# A nanobody at the surface of an N-acetyltransferase domain

The starting design is a 122-residue nanobody that lies across the strands and adjoining loops of its target, an N-acetyltransferase domain-containing protein.

Target sequence: MTEYKDSLAESFKAGVTTVRNDKFHRYELHVDGELAVISQFLDKPGHIDFIHTETKPQFNGQGLAKVLAHFALDDVVASGKRIIPHCPYIAAYLKKHEGYEQDVDWPAEMPVGEPDNE

Starting nanobody: QVQLQESGGGLVQPGGSLRLSCSASGSLSKFVLVGWYRQALGKQRELVANIDSGGSTFYIDSVKGRFTISRDNAKNMVYLQMNSLKPEDTAVYFCNAVKLPEDRFEPLKEYWGQGTQVTVSS

Folding the sequences together gives this model.
Amino acid sequence: MTEYKDSLAESFKAGVTTVRNDKFHRYELHVDGELAVISQFLDKPGHIDFIHTETKPQFNGQGLAKVLAHFALDDVVASGKRIIPHCPYIAAYLKKHEGYEQDVDWPAEMPVGEPDNE
Amino acid sequence: QVQLQESGGGLVQPGGSLRLSCSASGSLSKFVLVGWYRQALGKQRELVANIDSGGSTFYIDSVKGRFTISRDNAKNMVYLQMNSLKPEDTAVYFCNAVKLPEDRFEPLKEYWGQGTQVTVSS
């Protein structure tokens, strides 16, 4: 891939743009200039921890979060960092889409009987 | 405004154990991710382990099998049990917590403790 930004700026749908916002530590998808989807992260040495993905309700059901996830994960890999998917949406995306296996550090479920009380 | 306070650091011989504790002044159950970072002299702060609200954990390779992170939401405590300590584990250890804002489209909030020194030396 030549330029990550160029390939994703021509997303699947007219009027859709994706961008990384370093000031707010998130990936953003905009539809006709309106912010529609975010994927929030923590940027640490060696790792990007994905924390939360959300779509505004009026944009639900259009597959936009999937478009953003693809953009975001490709961008992290291009930067040379590893992915920690604490975000349920990103975790589910990674389980359904091949190509990132060697770049992901999966969180493990806590064993049953841990002292972590509800 | 949340405050995090670490405790349990100290001097220990190689092969020894320590348990770090982090108390939170607010409700820990509202944090989506809590964890421990460390910073050795002259190095950048690095992730050691974290645990999310669903109980899923991550550990860096150098501590897997030796360190255990846990959280006790009822007591607003995060713990790091450190076993089989090595000189390479010597660092200041920081508690970290992440909270999602009520408006999810606002930036997330990240909080840090002041750090506790762990020294592993023969």
């Amino acid at each position: 891939m030549t330029e990550y930004k160029d390939s994703l700026a021509e997303s699947f749908k007219a009027g859709v743009t994706t961008v990384r916002n370093d000031k707010f530590h998130r990936y953003e998808l905009h539809v006709d200039g309106e912010l529609a989807v975010i994927s929030q992260f923590l940027d640490k040495p060696g790792h990007i921890d994905f924390i939360h993905t959300e779509t505004k309700p009026q944009f639900n059901g259009q597959g936009l979060a999937k478009v953003l996830a693809h953009f975001a994960l490709d961008d992290v890999v291009a930067s040379g960092k590893r992915i920690i998917p604490h975000c349920p949406y990103i975790a589910a995306y990674l389980k359904k889409h091949e190509g990132y296996e060697q770049d992901v550090d999966w969180p493990a479920e806590m064993p049953v009987g841990e002292p972590d009380n509800e | 405004q949340v405050q995090l306070q670490e405790s349990g650091g100290g001097l220990v011989q190689p092969g020894g154990s320590l348990r770090l504790s982090c108390s939170a002044s607010g409700s820990l159950s509202k944090f989506v991710l809590v964890g421990w970072y460390r910073q050795a002299l002259g190095k950048q702060r690095e992730l050691v382990a974290n645990i999310d609200s669903g109980g899923s954990t991550f550990y860096i390779d150098s501590v897997k099998g030796r360190f255990t992170i846990s959280r006790d939401n009822a007591k607003n405590m995060v713990y790091l049990q450190m076993n089989s300590l090595k000189p390479e584990d010597t660092a200041v250890y920081f508690c970290n917590a992440v909270k999602l804002p009520e408006d999810r489209f606002e930036p997330l909030k990240e909080y840090w403790g002041q750090g506790t020194q762990v020294t592993v030396s023969s």

Numbering runs sequentially along each chain, not by an antibody scheme. The nanobody's CDR3 loop covers a surface that includes target F24, I38, Q40 and E54. Its CDR2 meets target H86 and runs alongside target A108 and M110, while binder E110 forms a salt bridge with target K44. All structures and binding changes here are computed, not measured. Each variant is built on the best design so far and compared with it.

## The CDR3 loop and target H86

What happens with E106→P in CDR3? Predicted affinity falls sharply. The backbone of binder E106 hydrogen-bonds to target Q40, whereas the variant has no reliable placement on the target. Proline lacks an amide hydrogen and restricts the backbone, and either could disrupt this part of the loop.

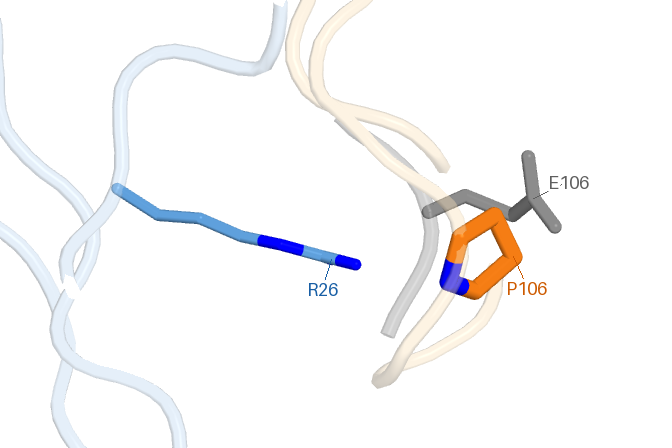
E106→P near target R26, with the old side chain gray, the new one orange and target residues blue, as in all the close-ups. Throughout, dashed lines are the polar contacts of just the one model drawn; the text counts only contacts that most of the models share.

What about the neighboring mutation, P107→T? It is predicted to be strongly deleterious. Binder P107 rests against target F24, and with threonine the model cannot settle on a binding arrangement. Proline probably offers both a nonpolar face for the aromatic ring and a stiffer loop.

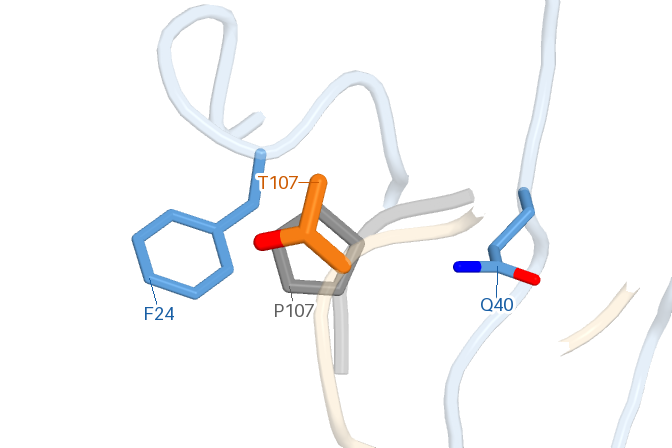
P107→T with target F24 and Q40.

How does D52→E fare in CDR2? Predicted affinity is much lower. Binder D52 lies against target H86 and hydrogen-bonds to it, but the glutamate variant cannot be placed with confidence. Since the charge is unchanged, the extra length is the likely problem.

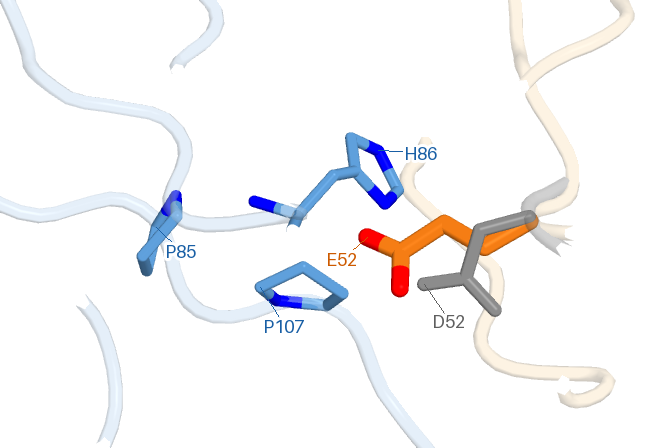
D52→E, laid onto the earlier design's pose, with target P85, H86 and P107.

What does F105→H do in CDR3? It is predicted to be neutral. Binder F105 contacts target L35, I38, E54 and K56, and its backbone hydrogen-bonds to target R26. Histidine only grazes target F24. Binder R104 takes over the R26 bond but leaves target E54, and binder E106 loses its bond to target Q40. These contacts do not explain why so much change costs so little.

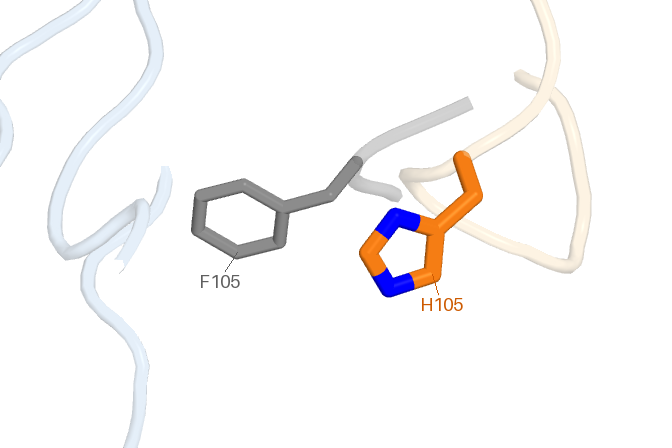
F105→H, with the old binder laid onto the new pose and no target residue near enough to draw.

## The CDR2 backbone and the tip of CDR3

How does the interface respond to T57→A in CDR2? This mutation is predicted to strengthen binding, and it is carried forward. Threonine bonds to the backbone of target A108 through both its own backbone and its side chain, and alanine keeps only the backbone link. The hydroxyl thus appears dispensable, though the contacts do not show why removing it helps.

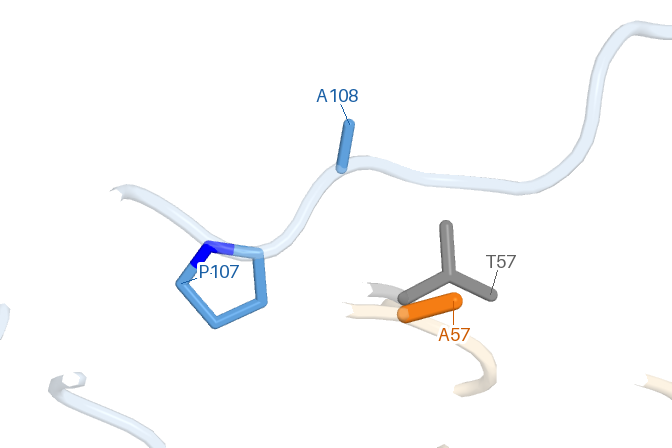
T57→A with target P107 and A108.

With A57 in place, what follows from F105→L? Predicted affinity falls. Phenylalanine's contacts, which now include target T55, give way to a light touch on target F24, and the backbone bond to target R26 disappears. Binder V98 gains contact with target L42, evidently without compensating. Being hydrophobic does not seem sufficient at position 105.

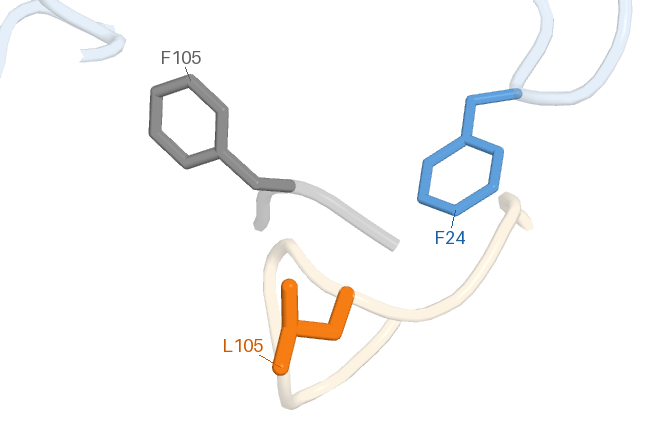
F105→L, with the old binder laid onto the new pose, beside target F24.

And R104→G, one residue earlier? Predicted affinity rises, so G104 joins A57 in the best design so far. Arginine lies against target E54. Glycine gives that up, but its backbone hydrogen-bonds to target Q40, as now does the backbone of binder L108. Glycine's flexibility may let the loop settle around Q40.

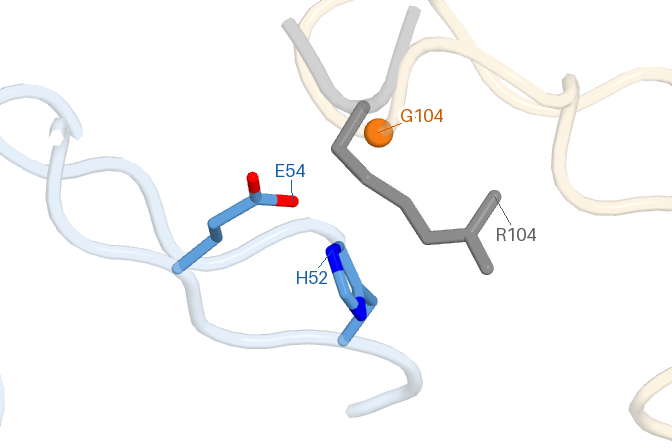
R104→G with target H52 and E54.

Further along CDR3, what does L108→K do? It is predicted to weaken binding. Lysine keeps the backbone bond to target Q40 and the contact with target I51, but its side chain trades Q40 for target L42. A charge probably suits these largely nonpolar surroundings less well than leucine does.

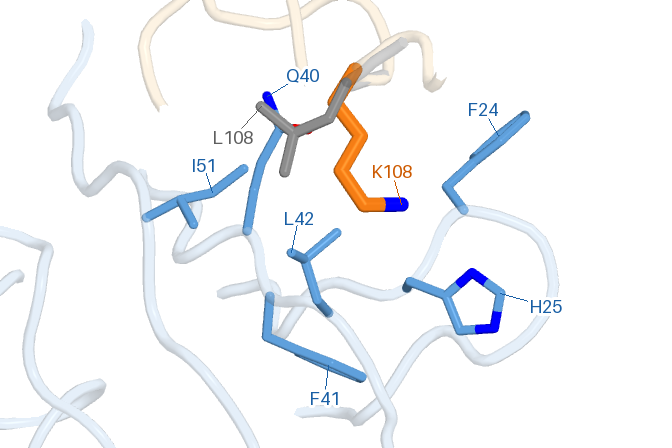
L108→K with target F24, H25, Q40, F41, L42 and I51.

How does F105→L behave next to G104? Predicted affinity is far lower. Phenylalanine here also reaches target A36, while leucine merely brushes target F24 and R26. The backbone bond to R26 passes to binder G104, and binder residues 104, 106 and 108 all lose their bonds to target Q40. The ring may be holding the surrounding loop in register.

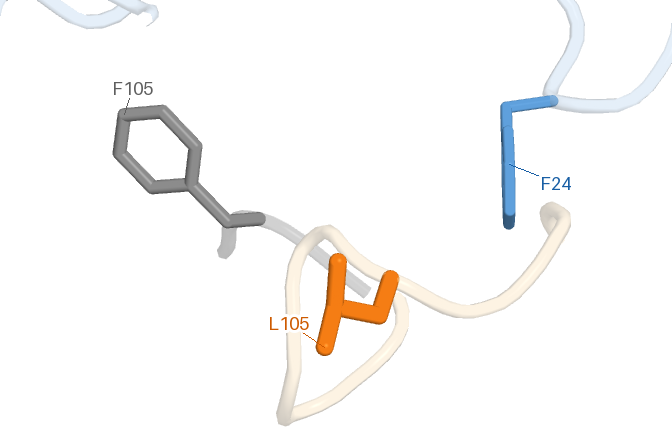
F105→L in the G104 design, with the old binder laid onto the new pose, beside target F24.

## The ends of CDR2 and the turn in CDR3

What comes of N50→D at the start of CDR2? Predicted affinity is essentially unchanged, and N50 stays. Asparagine hydrogen-bonds to target D49 and H86 and lies against H86. Aspartate keeps the H86 interactions and adds a salt bridge to target K44, but puts a negative charge beside D49. Attraction and repulsion plausibly cancel. Binder L108 also picks up target L42.

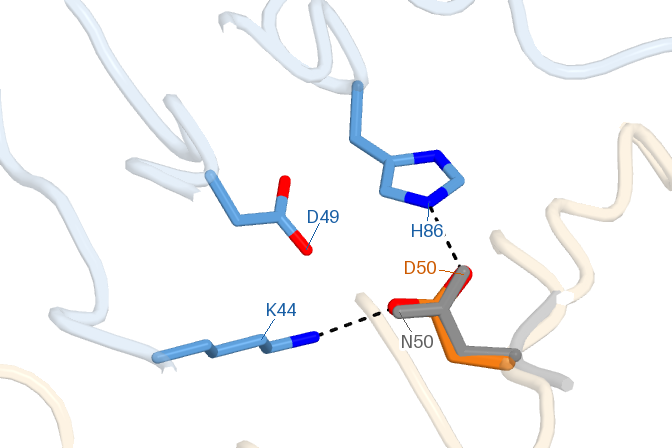
N50→D with target K44, D49 and H86.

At the other end of CDR2, what about F58→L? This is predicted to be neutral, and it is not kept. Phenylalanine sits against target I84 and D105, whereas leucine only skims I84. The aromatic ring apparently brings little net benefit here.

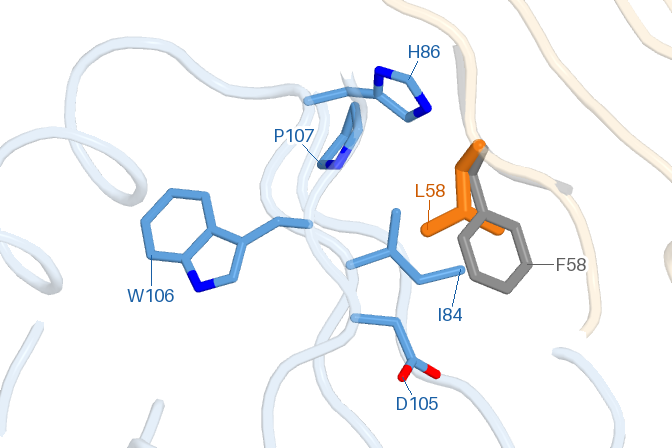
F58→L with target I84, H86, D105, W106 and P107.

How does N50→T compare with the best design so far? Predicted affinity is lower. Threonine still hydrogen-bonds to target H86, but no longer nestles against it or bonds to target D49. Aspartate, which shares asparagine's shape, keeps that close fit, so reach and shape may be what threonine lacks.

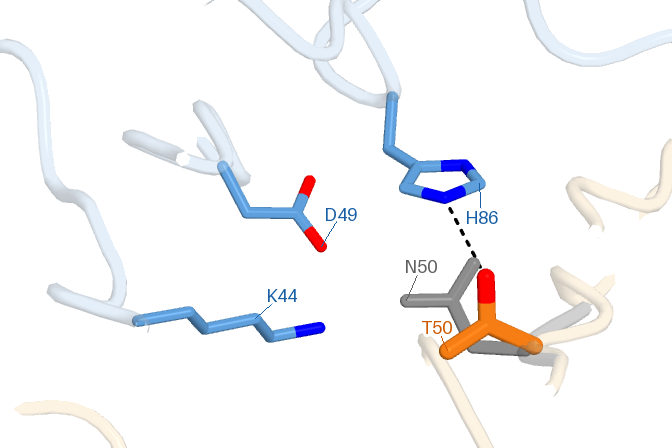
N50→T with target K44, D49 and H86.

Back in CDR3, what is the effect of F105→Q? It is predicted to weaken binding severely. Glutamine abandons phenylalanine's patch and hardly meets even target F24, and the nanobody repositions. Binder G104 bonds to target R26 and binder L108 reaches target L42, but the backbone bonds from residues 104, 106 and 108 to target Q40 vanish. A flexible polar chain seems unable to anchor this loop.

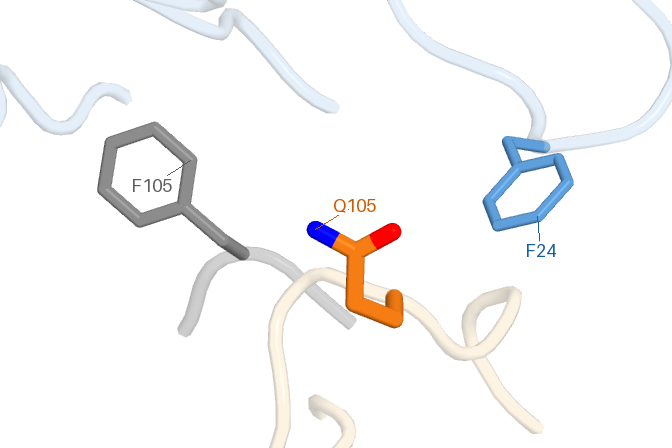
F105→Q, with the old binder laid onto the new pose, beside target F24.

What does G104→A, a single added methyl group, do? Predicted affinity falls. Alanine retains the backbone bond to target Q40 and gains contact with target E54, but binder L108 loses its own bond to Q40. That bond is also absent with arginine at 104, suggesting that a side chain here hinders the loop's fit.

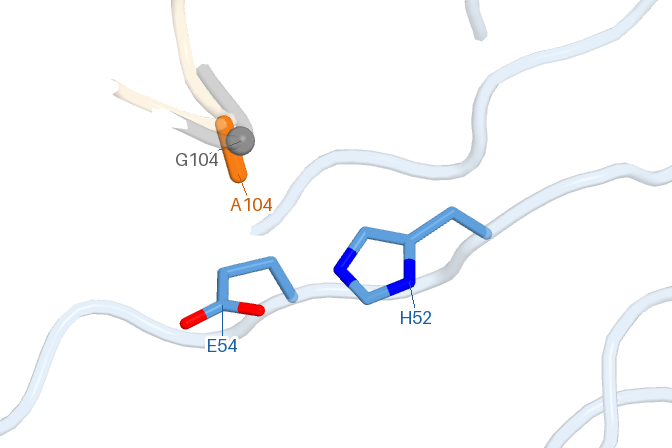
G104→A with target H52 and E54.

And F58→V in CDR2? It is predicted to be beneficial, and V58 is carried forward with A57 and G104. Valine keeps the contact with target I84 and exchanges target D105 for target P107, while binder F105 loses target A36. A compact, branched side chain may fit between I84 and P107 better than either phenylalanine or leucine.

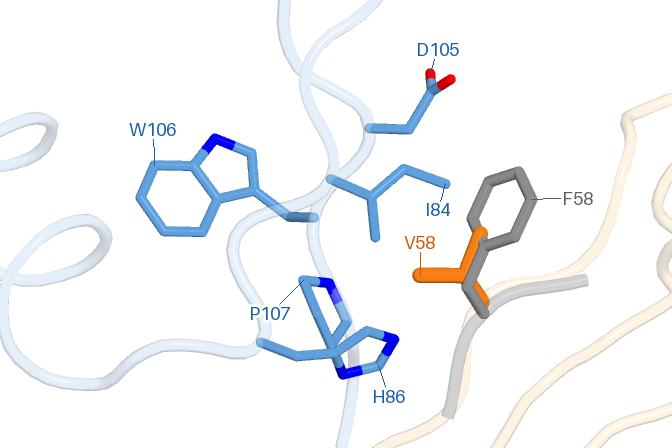
F58→V with target I84, H86, D105, W106 and P107.

## The CDR2 turn and the CDR3 side chains

What happens with G55→K in the CDR2 turn? Predicted affinity drops steeply. Glycine pairs backbone to backbone with target M110, whereas lysine finds no lasting partner. Binder S56 leaves target A108, binder L47 leaves target H47, and binder N50 loses its bond to target H86, although binder F105 regains target A36. The turn may need backbone angles that glycine adopts most easily.

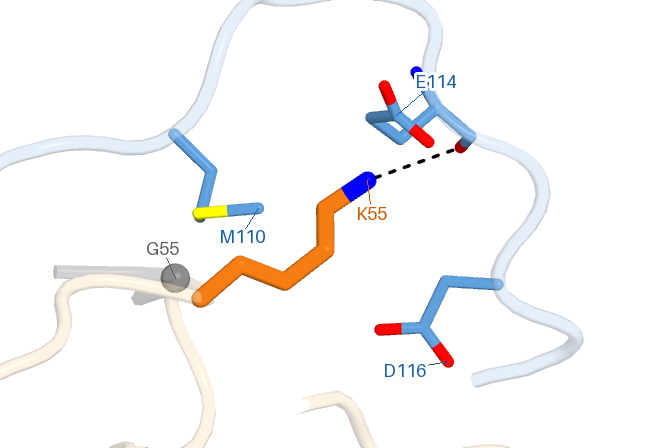
G55→K with target M110, E114 and D116.

How does L100→S fare in CDR3? It is predicted to be deleterious. Leucine leans on target H52, while serine only just reaches target Q40, and binder L108 loses its backbone bond to Q40. New CDR1 contacts, from binder V32 to target I51 and from binder L33 to target D49 and I51, do not appear to replace leucine's nonpolar bulk.

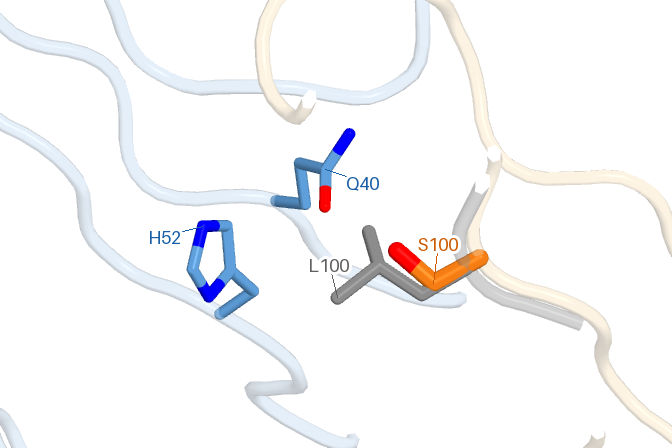
L100→S with target Q40 and H52.

What does F105→H do alongside A57, G104 and V58? Predicted affinity is far lower. Phenylalanine spans the patch from target L35 to K56 and bonds through its backbone to target R26, while the histidine variant yields no dependable binding geometry. The same mutation is predicted to be neutral in the starting design, so background matters. Perhaps the loop relies more on phenylalanine once R104 is gone, but no variant isolates that.

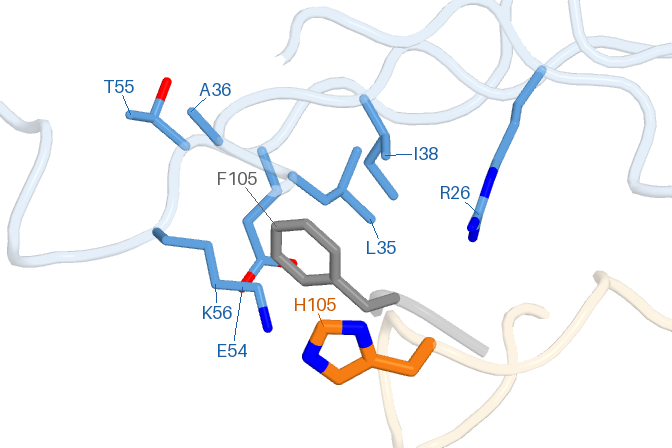
F105→H, laid onto the earlier design's pose, with target R26, L35, A36, I38, E54, T55 and K56.

What is the result of L108→R? It is predicted to be strongly deleterious. Arginine leaves target Q40 and I51, contacting and hydrogen-bonding to target H25 and bonding to the backbone of target F41. The nanobody moves: binder L33 leaves target H86 and joins binder V32 at target L42, while binder L47 switches from target H47 to K44, which binder Y37 loses. As with lysine, a long charged side chain seems ill suited here.

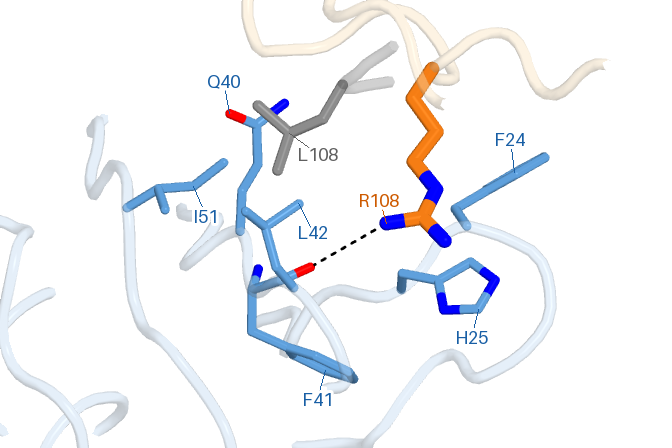
L108→R with target F24, H25, Q40, F41, L42 and I51.

## The whole interface

The best design overall carries T57→A/F58→V/R104→G. Its predicted affinity is much higher than that of the starting design, and its interface is modelled with confidence.

Final nanobody: QVQLQESGGGLVQPGGSLRLSCSASGSLSKFVLVGWYRQALGKQRELVANIDSGGSAVYIDSVKGRFTISRDNAKNMVYLQMNSLKPEDTAVYFCNAVKLPEDGFEPLKEYWGQGTQVTVSS

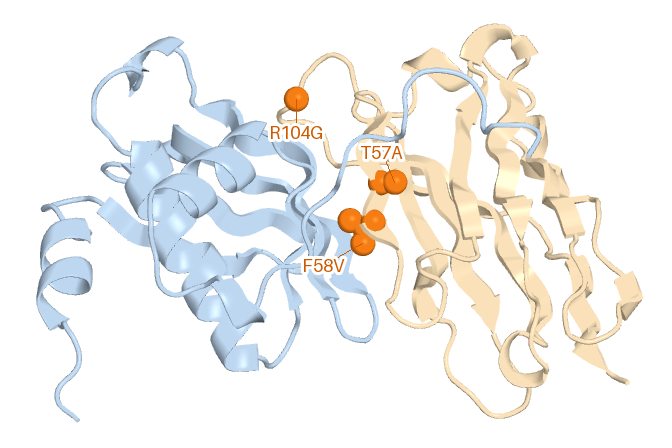
The final complex, with the target pale blue, the binder pale orange and the side chains that differ from the start as orange spheres.

In CDR3, the predictions favor a loop whose backbone hydrogen-bonds to target Q40 from binder positions 104, 106 and 108. That means glycine at 104 and no proline at 106. They favor phenylalanine at binder 105 for the patch around target L35 and I38, proline at 107 against target F24, and leucines at 100 and 108 against target H52 and I51.

In CDR2, they favor short polar side chains at target H86: asparagine or aspartate at binder 50, and aspartate at 52. Binder G55 and A57 pair with the backbone of target M110 and A108, and a compact valine at 58 meets target I84 and P107.

The changes predicted to be worth avoiding are a positive charge at binder 108, lysine at 55, a longer acid at 52, threonine at 50 or 107, serine at 100, and any of the tested replacements for F105 in the improved designs. Overall, the predictions favor close backbone pairing and well-placed nonpolar side chains over added charge or bulk.